Redesigning a nanobody against a PTS EIIA type-4 domain

A glutamate sits among leucines and methionines on a largely helical face of the target, a PTS EIIA type-4 domain-containing protein from the Terrabacteria group. All structures and binding effects described here are computed, not measured in a laboratory.

Target sequence: MKNMVLVTHADFARGILTSLDLVLGQVGHVDYVSITAKETIPEIASMIEEKVTGFGGTDPTVVLTDIAGGSTTQAAMQLLGNRRKVYLVTGLNLGLLLEIALLPLGEGEDADKGMLRMAIENSRASMYLVNDLVESQTDTDAPGDLGEL

Starting nanobody: EVQLVESGGGVVQPGGSLRLSCAASGFTSSDSYLYWYRQAAGIERELIAAIGSKGITWYVDSVKGRFTISRDNSENTMYLQMNSLRAEDTGLYYCARRDVAWLGFRLLVSEPSWGQGTLVTVSS

A model of the two together, with the target as the first chain:
């Protein structure tokens, strides 16, 4: 089992969660932090910490941020210290969110990181110029590459 | 509803090889997540290999380079090729499977299915 906290500029987190709910149905153990121009890095870090601790229990939490170099990620990095049960992934999009939502986390740190890396690679594999695929659809040896998952 | 049956376990000498199979029956999809777990006596079950719906694989460090997970969707079967076996690989090996399928705009996700396990013993 796992918890998820989405951390994004403005209402992106709330919006993408409506898409997740449409596709998967009600998803439990998910919360979010939306930032504006008003919050400092320490304030954002405190908001994330509150969400993470609010889940309770011993399940790992995946923090997903929108932009690798932005204040969302900088703030979330402050949670990484000695917290073995917190993982930070950036570059949030719906494909990545779906992949992570389906992962069986909680099998230990090495397995959890391995699963997260697999989810990231799967999500990247789902991003492509569809025009290129039309030209290549005559070969049954090609990877089966069009699933939204 | 999906039932999994492992096979291919047995007794082998150190350095030997085995190939485990996990055959699925019932309703399945090609968009599935497949896993191998193992459990040594007195130890909690360990996830050792995974293969995602797009064919991306993962292995725990202790088996990386020696074990290969694969799938044959036409036979609804997953495999674990185990080479260079060691005494510490002894245990009960389980397969697990979660199927996903699009139905309109909804992604349907099955509850995980588990096999009963197949025993691998590595001894001289």
């Amino acid at each position: 089992m796992k918890n998820m906290v989405l951390v994004t500029h403005a209402d992106f987190a709330r919006g993408i969660l409506t898409s997740l709910d449409l596709v998967l149905g009600q998803v439990g153990h998910v919360d979010y932090v939306s930032i504006t121009a008003k919050e400092t890095i320490p304030e954002i870090a405190s908001m994330i910490e509150e969400k993470v601790t609010g889940f309770g229990g011993t399940d790992p939490t995946v923090v997903l941020t929108d932009i690798a170099g932005g204040s969302t990620t900088q703030a979330a990095m402050q949670l990484l210290g000695n917290r073995r049960k917190v993982y930070l992934v950036t570059g949030l999009n719906l494909g990545l969110l779906l992949e992570i939502a389906l992962l069986p986390l909680g099998e230990g740190e090495d397995a959890d990181k391995g699963m997260l890396r697999m989810a990231i690679e799967n999500s990247r594999a789902s991003m492509y110029l569809v025009n290129d695929l039309v030209e290549s659809q005559t070969d049954t040896d090609a990877p089966g590459d069009l699933g939204e998952l | 509803e999906v039932q999994l049956v492992e096979s291919g376990g047995g007794v082998v000498q150190p350095g030997g090889s085995l190939r485990l199979s996990c055959a699925a029956s019932g309703f399945t999809s090609s968009d599935s997540y497949l896993y191998w777990y193992r459990q040594a006596a007195g130890i909690e079950r360990e996830l050792i290999a995974a293969i995602g719906s797009k064919g991306i694989t993962w292995y725990v460090d202790s088996v990386k380079g020696r074990f290969t997970i694969s799938r044959d969707n036409s036979e609804n079967t997953m495999y674990l090729q185990m080479n260079s076996l060691r005494a510490e690989d002894t245990g009960l090996y389980y397969c697990a499977r979660r199927d996903v399928a699009w139905l309109g705009f909804r992604l349907l996700v099955s509850e995980p299915s588990w096999g009963q396990g197949t025993l691998v013993t590595v001894s001289s």

Numbering is sequential along each chain, not by an antibody scheme. The glutamate, target Glu99, hydrogen-bonds to Tyr33 in the nanobody's first binding loop, CDR1. CDR2 lies along the target helix bearing Met115, Met118 and Asn122, while CDR3 covers target Leu22 to Leu24. Each candidate makes changes to the reference, the best nanobody so far.

1. Val100Ile+Leu107Ile+Val109Ile alters CDR3, where both valines meet target Leu102, and Leu107 touches target Leu24 and makes a backbone hydrogen bond with Val23. Predicted affinity is lower. No reliable pose emerges, but even these conservative changes may disturb a close fit.

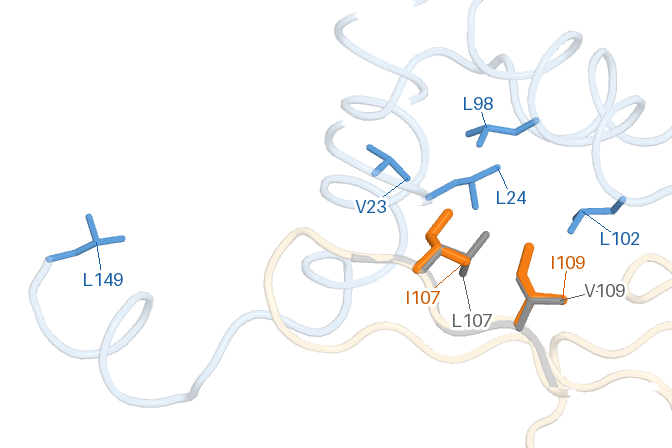
Leu107Ile+Val109Ile near target Val23, Leu24 and Leu102, with old side chains gray, new ones orange and target residues blue. Dashes in these pictures mark polar contacts in a single prediction; the text counts only contacts that most of the models share.

2. In Arg98Gln+Val100Ala+Arg106Lys, the original arginines hydrogen-bond to the target backbone, at Leu102 and Leu22 respectively, and Val100 grazes target Leu102. Predicted affinity is about the same, and the reference stays. Both bonds disappear, perhaps offset by new packing of nanobody Tyr33 and Ala50 against target Met118.

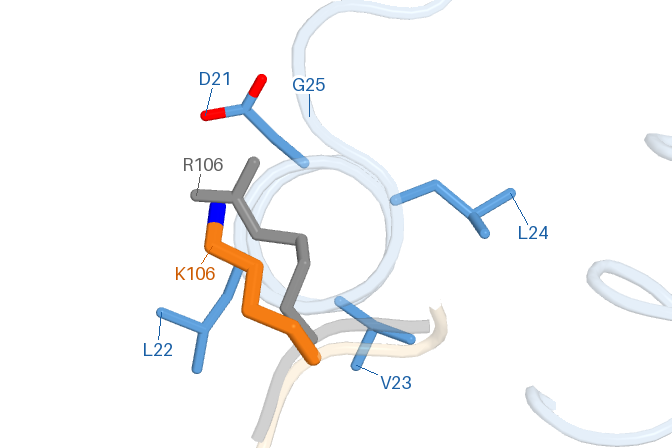
Arg106Lys beside target Asp21 through Gly25.

3. Tyr33Trp+Ser53Tyr replaces the partner of target Glu99 and Leu102, plus a serine without steady contacts. The candidate is less likely to bind, by the model. Its placement is uncertain; tryptophan's bulk or its lack of a hydroxyl could be responsible.

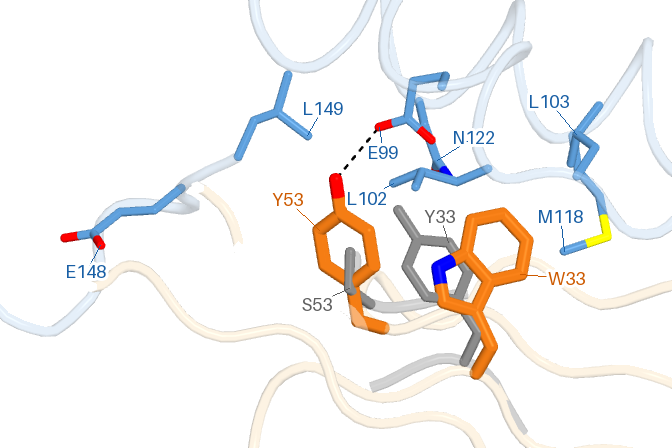
Tyr33Trp+Ser53Tyr near target Glu99, Leu102 and Met118.

4. Ile56Arg+Val100Leu+Arg106Lys changes an isoleucine lying against target Met118, Glu121 and Asn122, and the CDR3 contacts with target Leu102 and Leu22. This is predicted to destabilize the complex greatly, leaving no dependable pose. Since candidate 2 tolerates Lys106, suspicion falls on the charge at 56 or the bulk at 100.

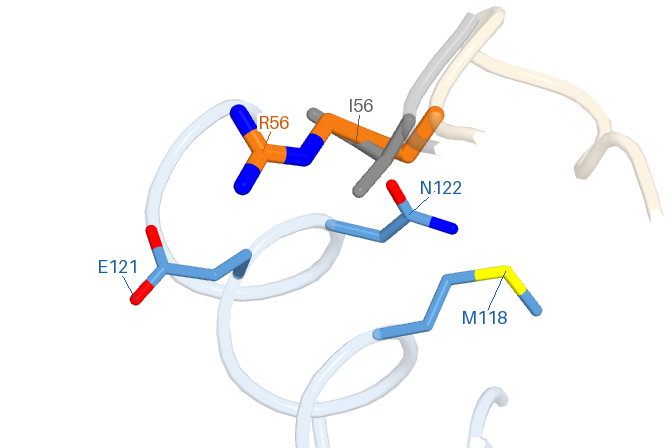
Ile56Arg beside target Met118, Glu121 and Asn122.

5. Tyr33Val+Ile56Glu+Phe105Met replaces partners of target Glu99, Met118 and Leu22, respectively. Predicted affinity is much lower. The new contacts are unresolved, but valine cannot replace tyrosine's hydroxyl, and the added glutamate may repel target Glu121.

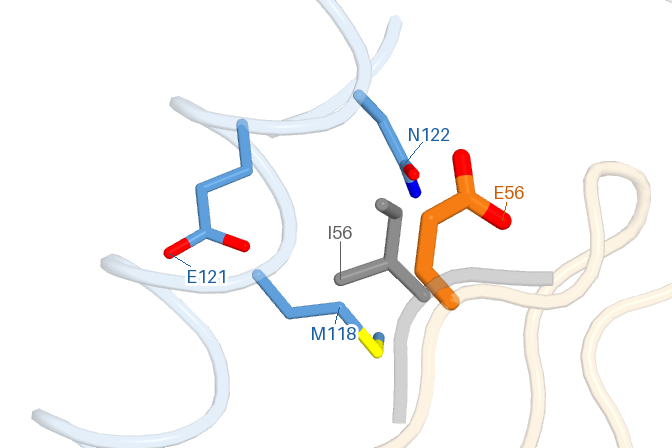
Ile56Glu overlaid on the reference pose, near target Met118, Glu121 and Asn122.

6. Tyr33Phe+Lys54Asn+Val109Leu alters residues touching target Glu99, Asn122 and Leu102, in that order. By the model, binding is far less likely, and no pose is trustworthy. Phenylalanine lacks the hydroxyl that suits target Glu99, a plausible cause, although the other changes may contribute.

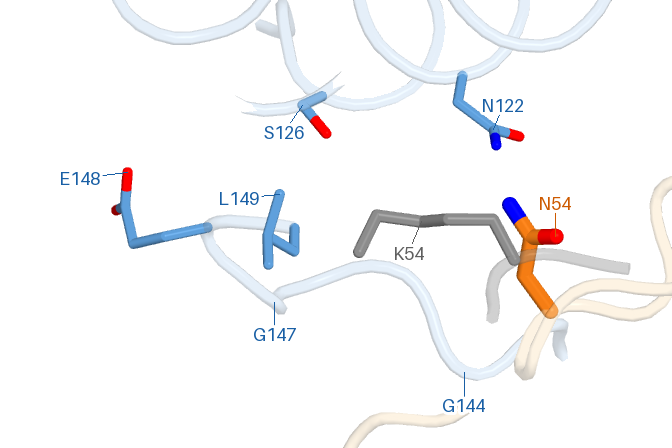
Lys54Asn overlaid on the reference pose, near target Asn122 and Ser126.

7. Gly52Ala+Ser53Leu+Arg106Tyr changes a glycine grazing target Met118 and Asn122, the free serine beside it, and the arginine bonded to target Leu22. Predicted affinity is far lower. Without a reliable pose the cause is unclear, though tyrosine may fit poorly where the flexible arginine lies.

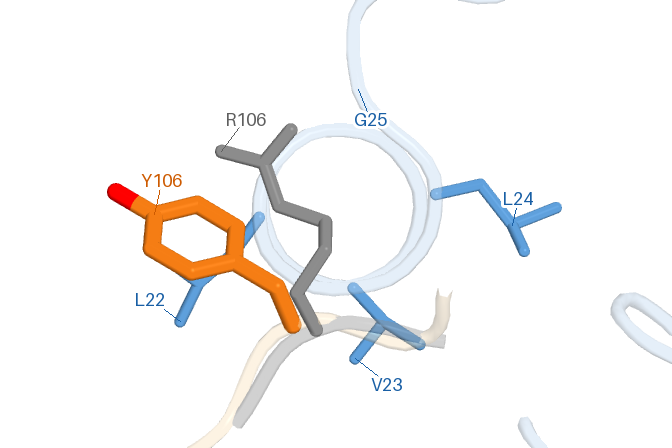
Arg106Tyr beside target Leu22 through Gly25.

8. Arg98Ile+Arg106Lys replaces the arginines bonded to the backbone of target Leu102 and Leu22. The complex is predicted to be about as stable, so the reference stands. Ile98 makes no steady contact, Lys106 only brushes the target, and nanobody Ala50 gains target Met118. As in candidate 2, neither arginine bond appears essential.

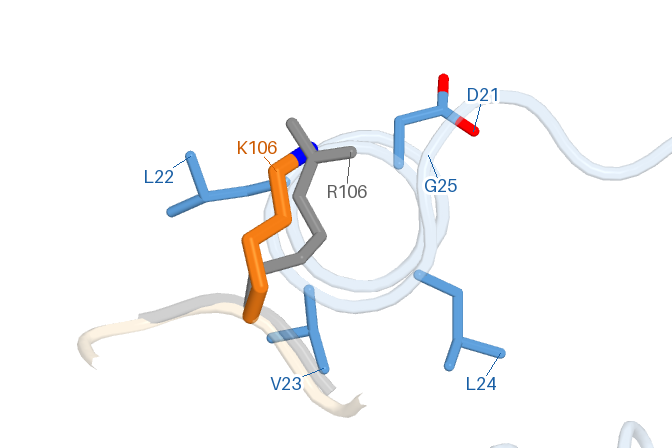
Arg106Lys near target Asp21, Leu22, Val23 and Gly25.

9. Gly52Ser+Ser53Tyr changes two CDR2 residues whose only contact is glycine's light touch on target Met118 and Asn122. The pair is predicted to stabilize the complex, and this candidate becomes the reference. Ser52 rests against target Met118 and hydrogen-bonds to Asn122, while Tyr53 hydrogen-bonds to target Glu99. A short hydroxyl side chain seems to suit the nearby amide, and a long one to reach the carboxylate. Neither change is tested alone, and candidate 3 shows that Tyr53 does not guarantee a gain.

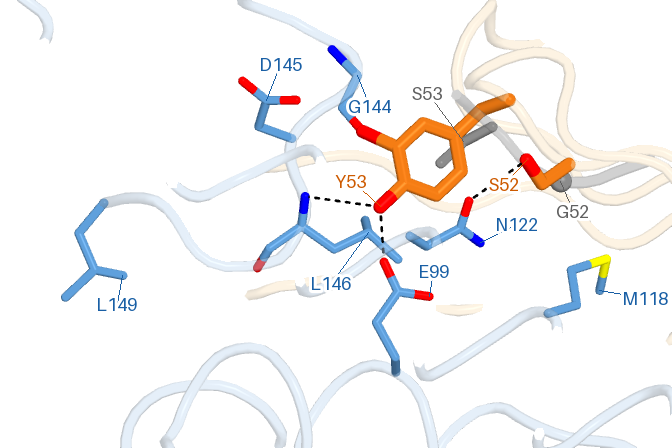
Gly52Ser+Ser53Tyr near target Glu99, Met118 and Asn122.

10. Trp58Asn+Trp102Arg replaces one tryptophan covering target Ala111, Gly114 and Met115, and another on target Val23. The candidate is much less likely to bind, by the model, and cannot be placed reliably. Alanine and glycine leave a flat patch on the helix, which a broad ring probably covers better than asparagine; charge beside target Val23 may also cost.

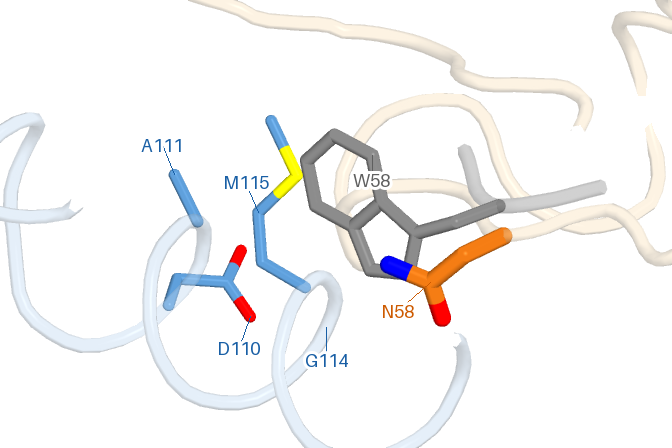
Trp58Asn beside target Ala111, Gly114 and Met115.

11. Asp31Met+Ser52Met+Leu107Ile changes an aspartate without steady contacts, the serine bonded to target Asn122, and the leucine on target Leu24. Predicted affinity is essentially unchanged, and the changes are not kept. Met52 retains target Met118 but loses the hydrogen bond. Met31 reaches target Glu148, and Ile107 keeps its backbone bond while adding packing against target Val23, Leu98 and Leu149, which may compensate.

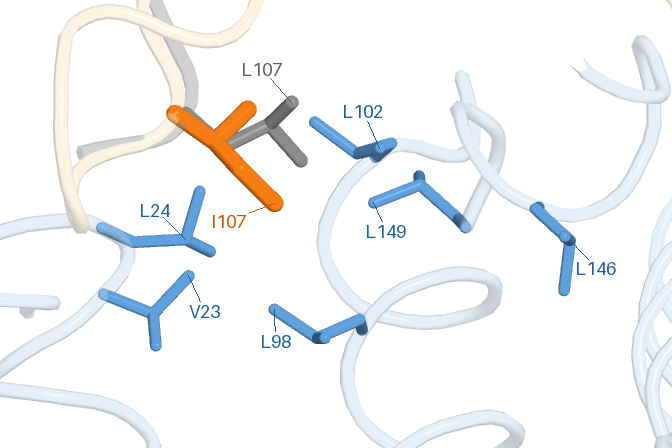
Leu107Ile among target Val23, Leu24, Leu98 and Leu149.

12. Ser52Arg+Tyr53Ser+Lys54Arg replaces hydrogen-bond partners of target Asn122 and Glu99, and a lysine now against target Ala125 and Ser126. The set is predicted to destabilize the complex. Arg52 forms a salt bridge with target Glu99, but Ser53 has no steady contact and Arg54 only skims the surface. The bridge apparently does not repay those losses.

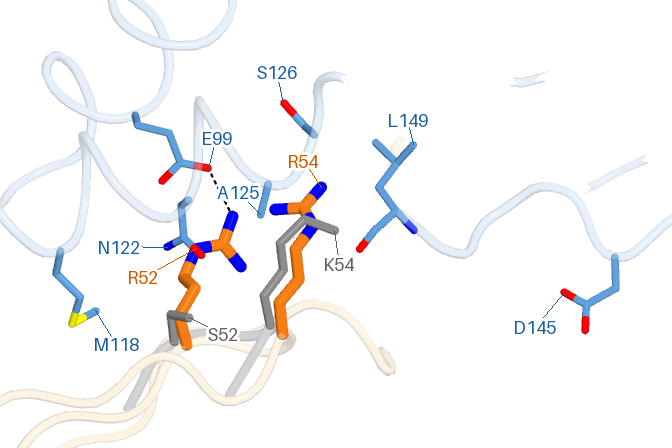
Ser52Arg+Lys54Arg near target Glu99, Asn122, Ala125 and Ser126.

13. Asp31Asn+Tyr35Phe+Arg98Ile alters the free aspartate, a tyrosine on target Pro104, and the arginine bonded to target Leu102. Predicted affinity is higher, making this the new reference. Asn31 stays free, Phe35 keeps the proline contact, and Ile98 grazes target Leu102 and Pro104. Nanobody Tyr33 and Val100 gain packing against target Leu103 and Leu102, respectively. A less polar surface may suit this hydrophobic stretch, though no single change can be credited.

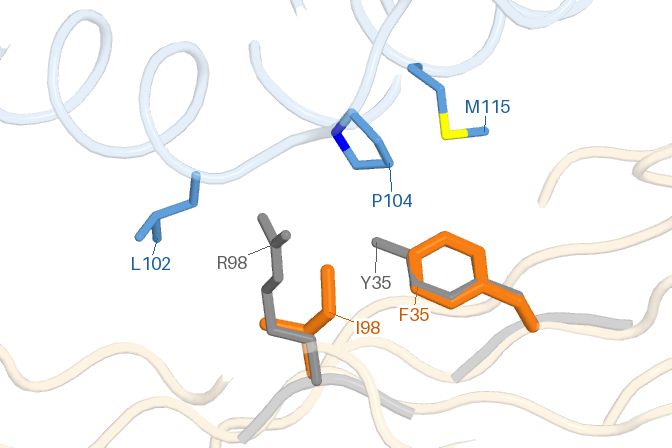
Tyr35Phe+Arg98Ile near target Leu102, Pro104 and Met115.

14. Ala50Trp+Arg106Leu changes an alanine against target Met115 and the arginine bonded to target Leu22. By the model, this candidate is far less likely to bind. Its pose is uncertain, but tryptophan may overfill the alanine's space, and leucine's side chain cannot hydrogen-bond.

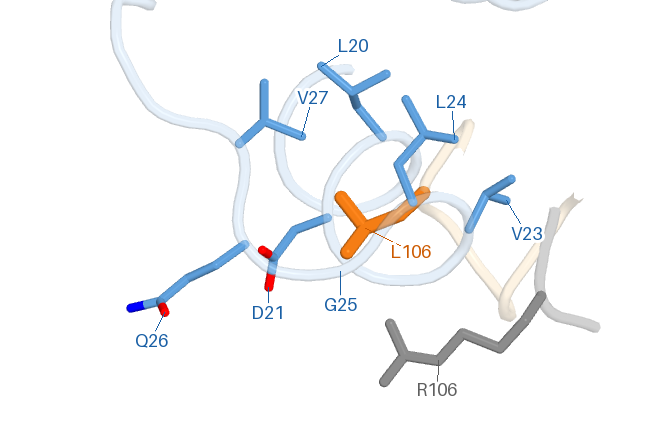
Arg106Leu overlaid on the reference pose, near target Asp21, Val23 and Leu24.

15. Phe35Glu+Ala50Leu+Ile98Leu replaces the ring on target Pro104, the alanine on target Met115 and the isoleucine grazing target Leu102. Predicted affinity is much lower, with no credible pose. Charge against proline and crowding at position 50 are both possible causes.

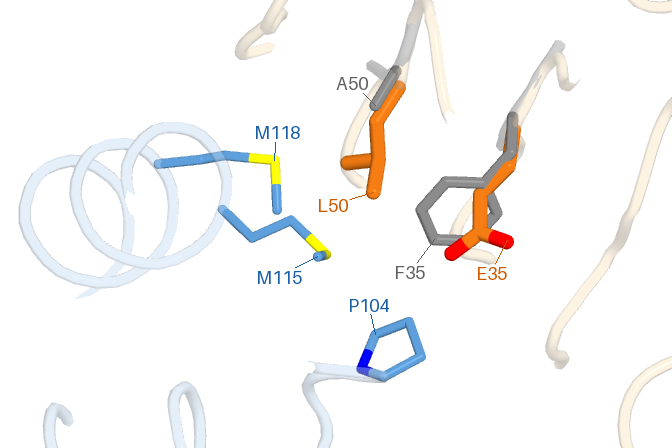
Phe35Glu+Ala50Leu near target Pro104, Met115 and Met118.

16. Ile56Asp+Arg106Ile changes the isoleucine on target Met118, Glu121 and Asn122, and the arginine bonded to target Leu22. Together they are predicted to destabilize the complex greatly. Both new residues make only glancing contact, and nanobody Ser52 loses target Met118, although Trp58 gains a hydrogen bond to the backbone of target Asp110. All three charged replacements at 56 accompany large losses, suggesting a need for nonpolar packing.

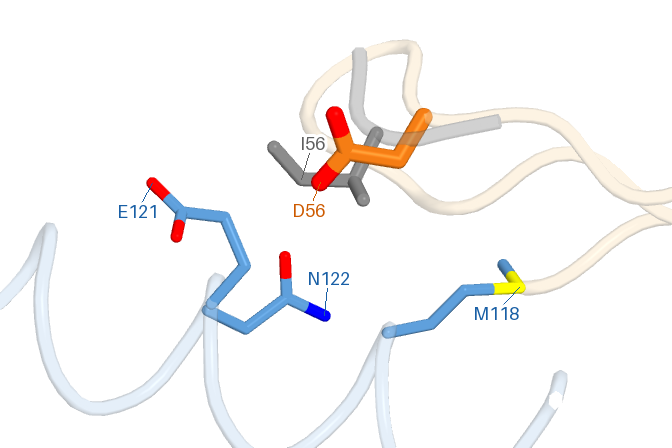
Ile56Asp beside target Met118, Glu121 and Asn122.

The best design is candidate 13, carrying Asp31Asn+Tyr35Phe+Gly52Ser+Ser53Tyr+Arg98Ile. Its predicted affinity is much higher than the starting nanobody's, and its interface is modelled with moderate confidence.

Final nanobody: EVQLVESGGGVVQPGGSLRLSCAASGFTSSNSYLFWYRQAAGIERELIAAISYKGITWYVDSVKGRFTISRDNSENTMYLQMNSLRAEDTGLYYCARIDVAWLGFRLLVSEPSWGQGTLVTVSS

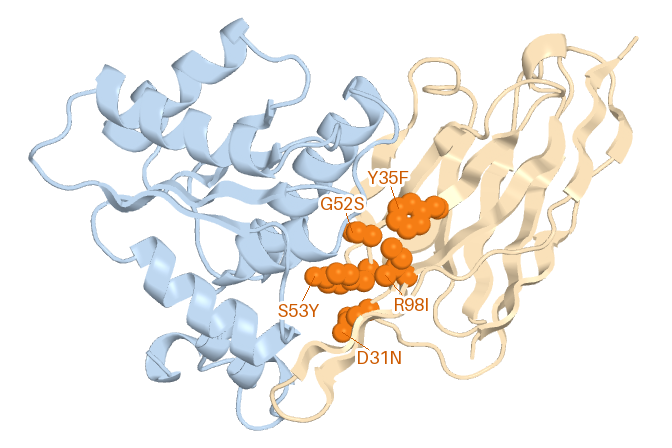
The final complex, with the target pale blue, the nanobody pale orange and side chains that differ from the start as orange spheres.

The predictions favor a binder that meets target Glu99 and Asn122 with hydroxyl groups, here from Tyr33, Ser52 and Tyr53, and surrounds them with nonpolar packing. On the nanobody, that means a small residue at 50, a hydrophobic one at 56, a broad ring at 58 and an aromatic at 35 against target Pro104. CDR3 covers target Leu22 to Leu24 with Trp102, Phe105 and a leucine or isoleucine at 107, whose backbone bonds to target Val23. Nanobody position 106 accepts arginine or lysine, and 98 needs no charge.

The predictions disfavor replacing Tyr33, enlarging Ala50, adding charge at 35 or 56, exchanging both interface tryptophans for polar residues, and putting hydrophobic side chains at 106. Because every candidate combines changes, each of these preferences remains an inference.